The target is pyroglutamyl-peptidase I from Candidatus Fermentithermobacillaceae.

Target sequence: MEEKLLLTGFEPFGGDKINPSGEVAKSLDGAEIGGYQVVSRVLPVEWGTARDLMERFIDEVDPLIILSLGLSAGRAEISVEKVAINYTGKGKDNRGNVSERNYIIENGPAAYFATIPAEEVVEELNKKGIPARLSLTAGAYLCNYVFYSACHHVNSRGKRALVGFIHVPALPEMVAGKGQSVPSMHVDLIRNAVISALETGIRSLTNCG

Starting binder sequence: SLDEIYDRLLEEADNVDGDYEKAVAILEEAREAGLSSEKVLVLAIVFNAFAGEEYFDDEEILEILNQ

Predicted starting complex, target first:
């Protein structure tokens, strides 16, 4: 059986024409990193559906690492998320729906921690000159929703996959001409950050194994 | 019940509206009620998720994590 990495991003939302998380994920589909094949998927910004698809993709791909990407406009650095919380805010998804409840999994754990080596990912990125930080707040919208859902699915099914989430900055073309000081990062740098995160995750598997 | 207290505090956390002292009071009530460290952590993160400013810095959140 070929060993695989699941890489996800999101469709555009909030009136945007593109989402760098989806674009970077797609650009790496089929790539070989450290002897592992990347399988990429793009998730909808939809309550319920995003979780159902994430769970299905995990089961179908059976990956050793699950890395999900999301856009965090306004952040200047790659944000490696440490914590997923069992909570949803009241933001409308791409179908105009809000979550009907404030939890993701009824009676599930209040939080999960990323099992990718998030601190080492941050350290390696900064050593490569890619601005990165550890983030303890992934939000309360679809990004956190998918992150928690992936963690819970892996944990509740007894799977061994490492799970992580990375928020990426906006692309320059998304902020150009806005008349405000809005941070951005070139797509090539974001892609290199994602590759580095996957490589660091792979090393973690071999060192533990 | 502890679950009912947690649900109420979560809803209150969503409405703190920049009031750090209120945010601290909610966390103190959560601890005094005996909510788990994980639930206290979620409350703290919810404050930060909806604020234009972080109510709790990384060190405060890490302190909650280590309880």
């Amino acid at each position: 059986m070929e060993e695989k990495l699941l890489l996800t991003g999101f469709e555009p939302f909030g009136g945007d024409k593109i989402n760098p998380s989806g674009e970077v994920a797609k650009s790496l589909d089929g790539a070989e990193i450290g002897g592992y094949q990347v399988v990429s998927r793009v998730l909808p910004v939809e309550w319920g559906t995003a979780r159902d698809l994430m769970e299905r993709f995990i089961d179908e791909v059976d990956p050793l690492i699950i890395l999900s990407l999301g856009l965090s406009a306004g952040r200047a650095e790659i944000s490696v998320e440490k914590v997923a919380i069992n909570y949803t805010g009241k933001g409308k998804d791409n179908r105009g729906n809000v979550s009907e409840r404030n939890y993701i999994i009824e009676n599930g754990p209040a939080a999960y921690f990323a099992t990718i080596p998030a601190e080492e990912v941050v350290e390696e990125l900064n050593k490569k000159g890619i601005p990165a930080r550890l983030s303890l707040t992934a939000g309360a919208y679809l990004c956190n929703y998918v992150f928690y859902s992936a963690c819970h699915h892996v944990n509740s099914r007894g799977k061994r996959a490492l799970v992580g989430f990375i928020h990426v900055p906006a692309l320059p073309e998304m902020v150009a001409g806005k008349g405000q000081s809005v941070p951005s990062m070139h797509v090539d740098l974001i892609r290199n950050a994602v590759i580095s995160a996957l490589e660091t995750g792979i090393r973690s598997l071999t060192n533990c194994g | 019940s502890l679950d009912e207290i947690y649900d109420r505090l979560l809803e209150e956390a969503d409405n703190v509206d920049g009031d750090y002292e209120k945010a601290v009071a909610i966390l103190e009530e959560a601890r005094e009620a005996g909510l788990s460290s994980e639930k206290v952590l979620v409350l703290a993160i919810v404050f930060n998720a909806f604020a234009g400013e972080e109510y709790f810095d990384d060190e405060e959140i890490l302190e909650i994590l280590n309880q």

All the structures and binding outcomes described here come from computation, and none has been measured.

The first variant, Val46→Phe, is predicted to bind worse than the starting design. Val46, on the binder's third helix, rests against the target's Tyr87. With phenylalanine there, the binder cannot be placed reliably, so a lack of room for the ring is only a guess. The starting design remains the baseline.

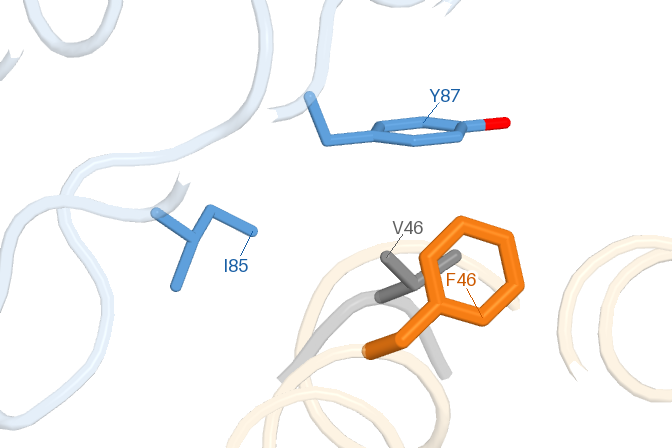
Val46→Phe beside target Ile85 and Tyr87, with the old side chain in gray, the new one in orange and target residues in blue. Here and below, any dashes link polar atoms that lie close in one sampled model; the text follows the consensus of the predictions, so the two can differ.

Lys39→Arg, on the same helix, is expected to make little difference. Either basic side chain only grazes target Ala110. Elsewhere, binder Leu41 picks up target Val83 while binder Phe50 leaves target Ala140, with no net benefit. Lysine stays.

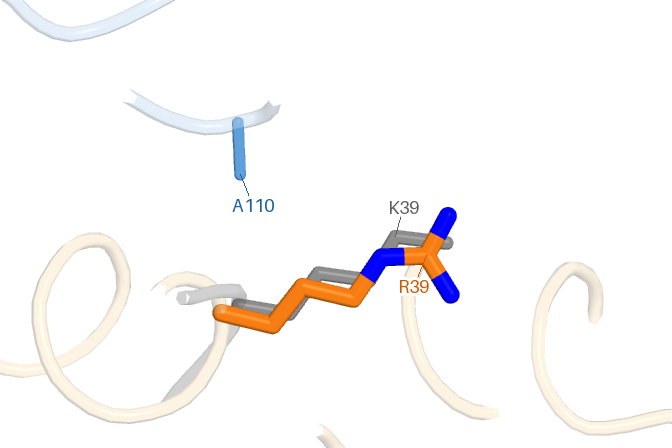
Lys39→Arg next to target Ala110.

With Asp7→Glu, in the first helix, predicted binding is about the same. The aspartate has no consistent partner in this baseline, and the longer glutamate reaches just far enough to brush target Asn102. The replacement is not kept.

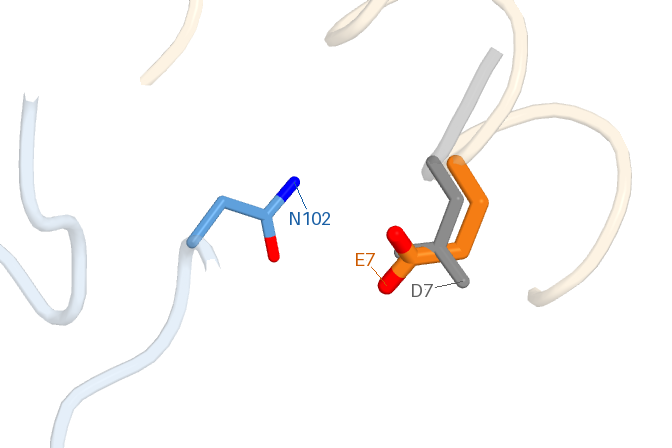
Asp7→Glu and the target's Asn102.

Ile45→Trp is predicted to destabilize the complex. From the third helix, Ile45 sits against target Val83, Ile85 and Thr137, a patch of branched side chains well suited to an aliphatic partner. The indole may be too bulky for it, though the variant gives no trustworthy pose in which to check. Isoleucine is retained.

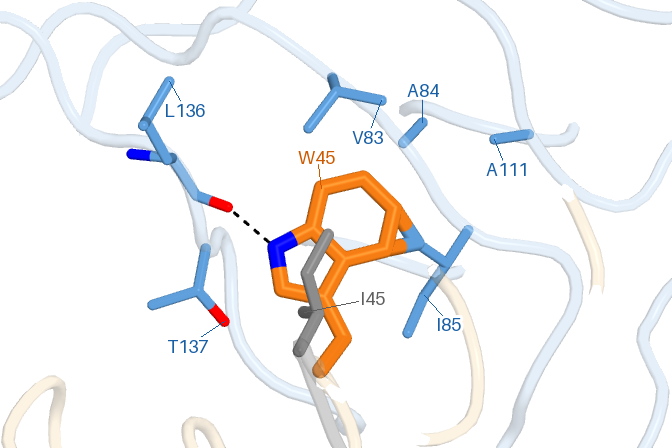
Ile45→Trp among target residues including Val83, Ile85 and Thr137.

Phe50→Glu is expected to help, and it becomes the baseline. The phenylalanine, on the third helix, lies against target Tyr87 and Ala140, whereas the glutamate only skims these and Gly89. Lighter contact does not explain a gain. Possibly this position is exposed enough to suit a polar group better than a large hydrophobic ring.

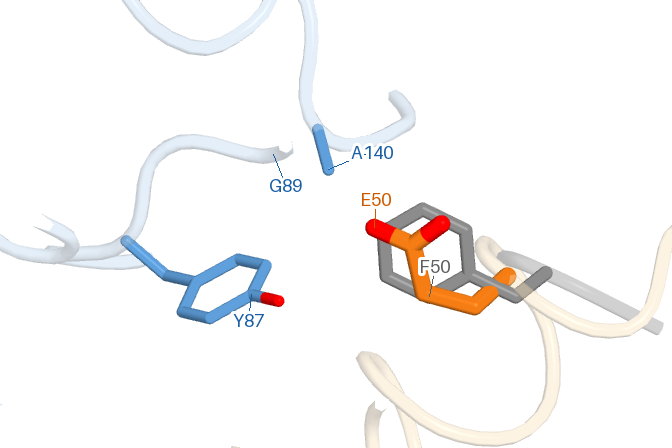
Phe50→Glu with target Tyr87, Gly89 and Ala140.

In the fourth helix, Leu62→Phe leaves predicted binding essentially unchanged. Leucine fits against target Leu136, while the ring makes only glancing contact, and binder Asp58 also stops packing there. The extra bulk appears to buy nothing, and Leu62 stays.

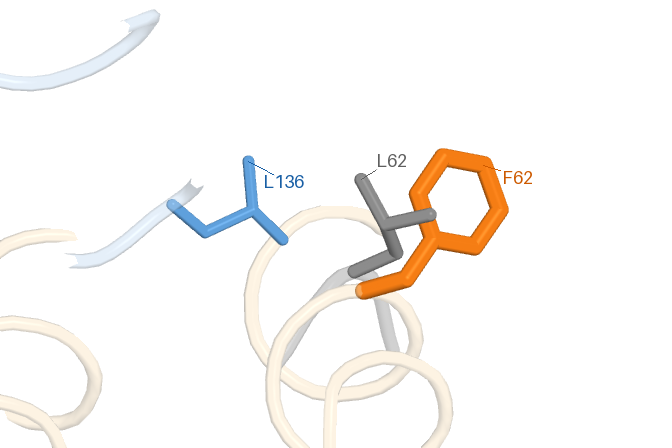
Leu62→Phe near target Leu136.

The Asp14→Ala variant is predicted to bind far better. In the first helix, Asp14 hydrogen-bonds to target Tyr87 and forms a salt bridge with target Lys90. Alanine gives these up and simply nestles against Tyr87, while binder Tyr6 gains packing with target Tyr103 and binder Glu11 a hydrogen bond to target Asn102. The carboxylate's interactions may not have repaid the cost of stripping away its water, and a methyl group probably lets the helix settle more comfortably. Ala14 joins the baseline.

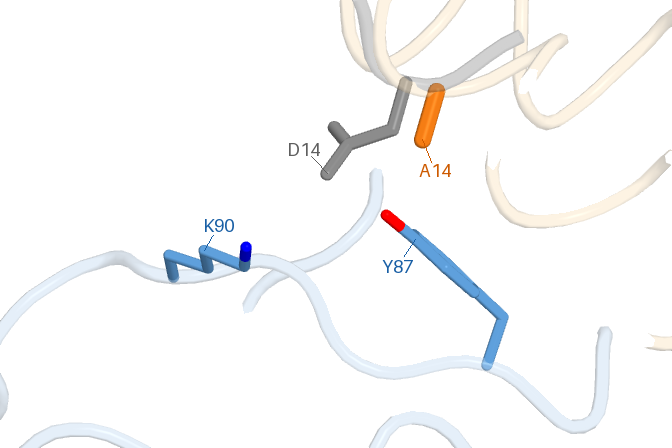
Asp14→Ala alongside target Tyr87 and Lys90.

Ile45→Gly is expected to hurt badly and is dropped. Without a side chain, the position loses target Val83 and hardly reaches Ile85 and Thr137. The first helix suffers too, as binder Tyr6 and Leu10 leave target Tyr103 and binder Glu11 loses its bond to target Asn102. Glycine probably leaves a hollow in the interface and may also loosen its own helix.

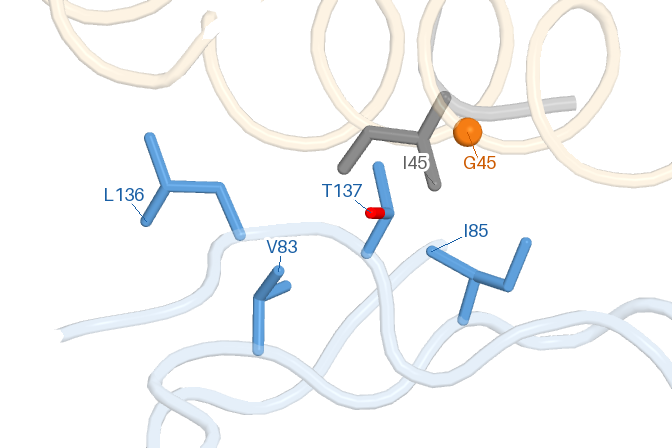
Ile45→Gly facing target Val83, Ile85, Leu136 and Thr137.

Glu11→Asp comes out neutral for predicted binding. Shortening this first-helix acid reduces its hydrogen bond with target Asn102 to a faint touch, which suggests that the bond is worth little by itself. The baseline keeps glutamate.

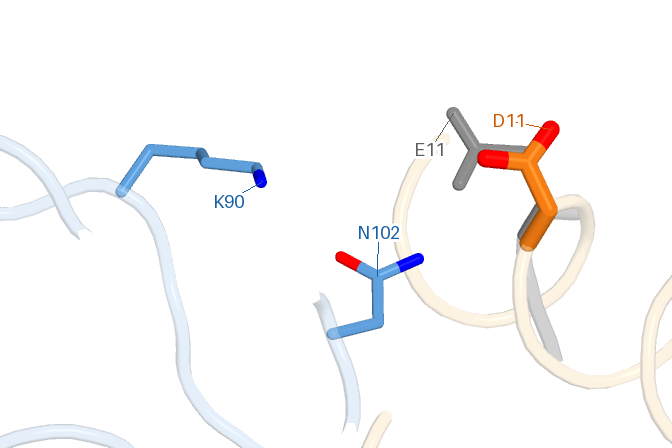
Glu11→Asp with the target's Lys90 and Asn102.

Ile61→Leu is predicted to stabilize the complex and is carried forward. Both isomers lean on target Leu136 from the fourth helix, so the visible differences lie elsewhere. Binder Lys39 now packs against target Ala110, binder Glu54 hydrogen-bonds to target Thr137, and binder Asp58 bonds to the backbone of target Leu136. In exchange, binder Tyr6 leaves target Tyr103, and binder Ile45 leaves target Val83 and Thr137. Moving the side chain's branch point seems to adjust how the whole binder sits.

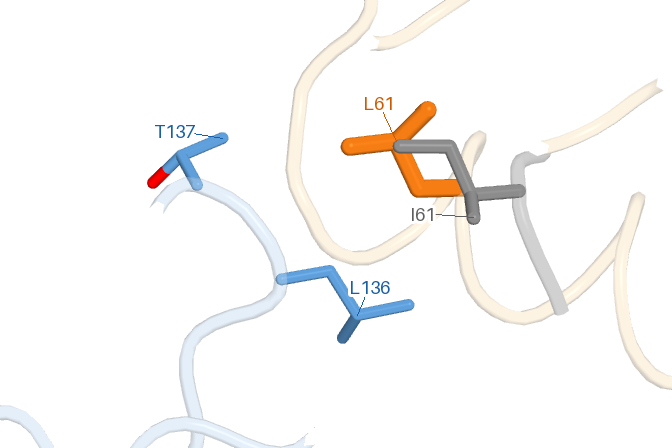
Ile61→Leu beside target Leu136 and Thr137.

Val42→Ile is predicted to bind much worse, so valine stays. Val42, in the third helix, is tucked against target Ile85 and Ala110. Isoleucine keeps these and adds Ala111, but binder Asp7 and Leu10 lose target Tyr103, and binder Ala14 comes off target Tyr87. The likely reading is that an extra methyl in a tight spot levers the first helix away, costing more than the local contact returns.

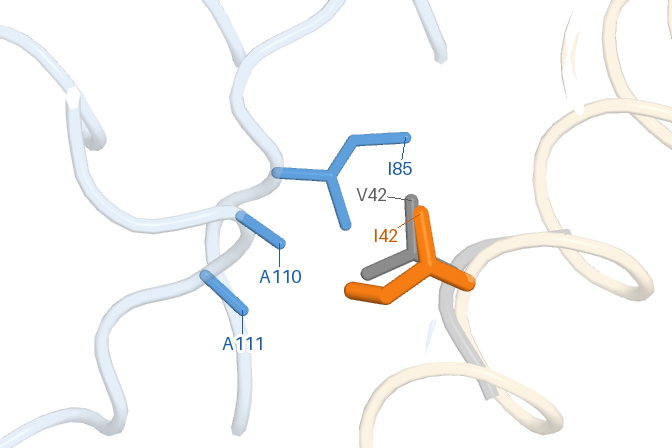
Val42→Ile against target Ile85, Ala110 and Ala111.

Leu10→Asp is expected to hurt greatly. This first-helix leucine lies against the rings of target Tyr87 and Tyr103, whereas aspartate merely brushes Tyr87 and Asn102. Hydrogen bonds from binder Asp7 to target Tyr103 and from binder Glu54 to target Thr137 also disappear. A short, charged side chain is presumably a poor cover for this aromatic surface, and leucine is retained.

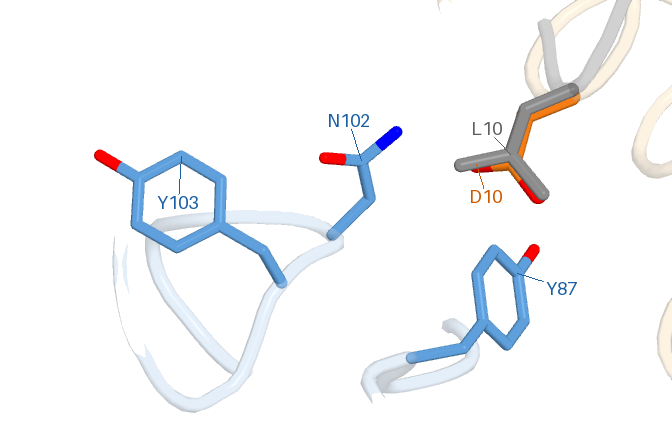
Leu10→Asp with target Tyr87, Asn102 and Tyr103.

For Val42→Ala + Glu54→Asp, no real change in binding is predicted. Alanine holds on to target Ile85 but not Ala110. In the binder's loop, Asp54 still touches target Thr137 but lacks the glutamate's hydrogen bond to it and its salt bridge with target Arg133. Binder Leu10 also loses target Tyr103, and binder Glu38 loses target Ala111. The contacts do not explain why these losses cost so little, and the replacements cannot be judged separately. Neither is adopted.

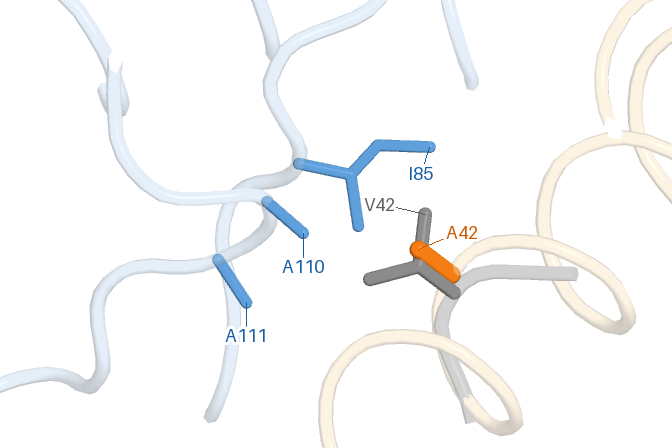
Val42→Ala near target Ile85, Ala110 and Ala111.

Val42→Tyr is predicted to destabilize the complex severely. Valine's fit against target Ile85 and Ala110 gives way to a model with no dependable binding arrangement. Taken with the isoleucine and alanine variants, this points to a size limit at about valine, which the baseline keeps.

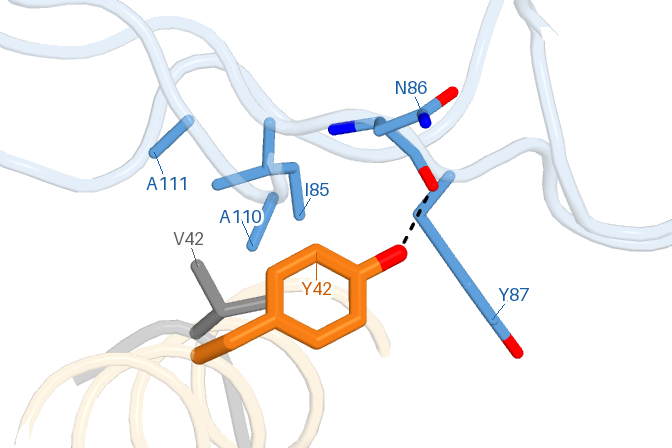
Val42→Tyr amid target residues including Ile85, Tyr87 and Ala110.

Ile45→Asn + Glu54→Leu is expected neither to help nor to hurt. Asparagine preserves the contact with target Ile85 and adds a hydrogen bond to the backbone of target Leu136. Leu54 stays against target Thr137 but cannot bond to it or pair with target Arg133. Meanwhile, binder Leu41 gains target Val83, and binder Asp58 gains target Ser135 and Thr137. Gains and losses may cancel, and at least in this pairing, position 45 accepts a medium-sized polar residue. The baseline is unchanged.

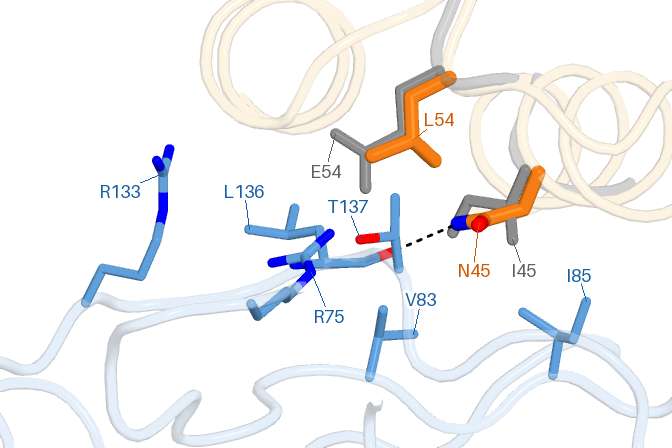
Ile45→Asn + Glu54→Leu with target residues including Ile85, Arg133, Leu136 and Thr137.

Glu38→Val + Asp57→Ser is predicted to bind better, and both replacements are kept. In the third helix, Glu38 touches target Ala111 and Phe113 and hydrogen-bonds to the Ala111 backbone, while valine retains only Phe113. Binder position 57, in a loop, has no lasting target contact before or after. Binder Ile45 regains target Thr137, binder Asn48 bonds to that threonine as binder Glu54 lets go, and binder Ala49 meets target Ala140. A nonpolar neighbor may suit Phe113, or shedding negative charge may matter, but neither replacement can be credited alone.

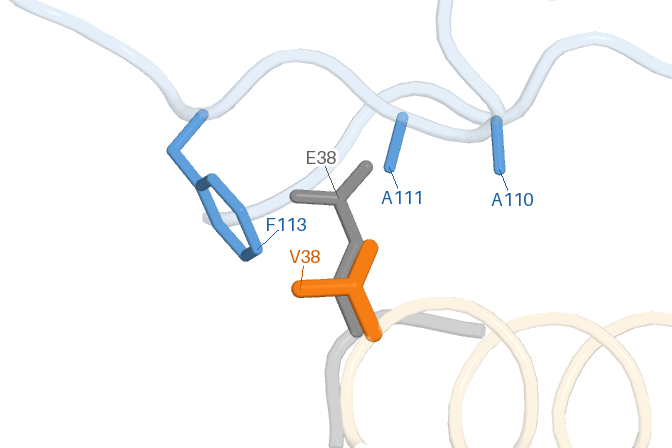
Glu38→Val beside target Ala110, Ala111 and Phe113.

The best design overall carries Asp14→Ala + Glu38→Val + Phe50→Glu + Asp57→Ser + Ile61→Leu. It is predicted to bind far better than the starting design, and its interface is modelled with confidence.

Final binder sequence: SLDEIYDRLLEEAANVDGDYEKAVAILEEAREAGLSSVKVLVLAIVFNAEAGEEYFSDEELLEILNQ

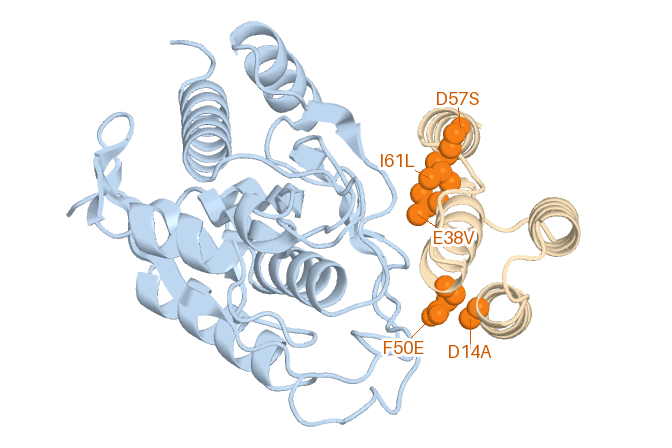
The final complex, with the target in pale blue, the binder in pale orange and the side chains that differ from the start as orange spheres.

For this target, the predictions favor a closely fitted core of small and medium aliphatic side chains. Binder Leu10, Ala14 and Val46 gather around target Tyr87, with Leu10 also covering Tyr103. Binder Val42 and Ile45 share target Ile85, where position 42 appears to need valine or something smaller, and position 45 a side chain of moderate size. Binder Val38, Leu41 and Leu65 meet target Phe113, and binder Leu61 and Leu62 meet target Leu136, with leucine preferred to isoleucine at 61.

Around that core, the favored design is polar. Binder Glu50, preferred to phenylalanine, hydrogen-bonds to target Tyr87 in the final model. Binder Asp7, Glu11, Asn15 and Asn48 bond to target Tyr103, Asn102, Lys90 and Thr137, respectively. Binder Glu54 and Asp58 pair with target Arg133, and Glu54 also with Arg75, although variants lacking the bonds from positions 11 or 54 are predicted to bind about as well as their baselines.

The predictions argue against enlarging binder position 42, putting a large aromatic ring at 45 or 46, removing the side chain at 45, and placing aspartate at 10 or 14, even where it can form a salt bridge.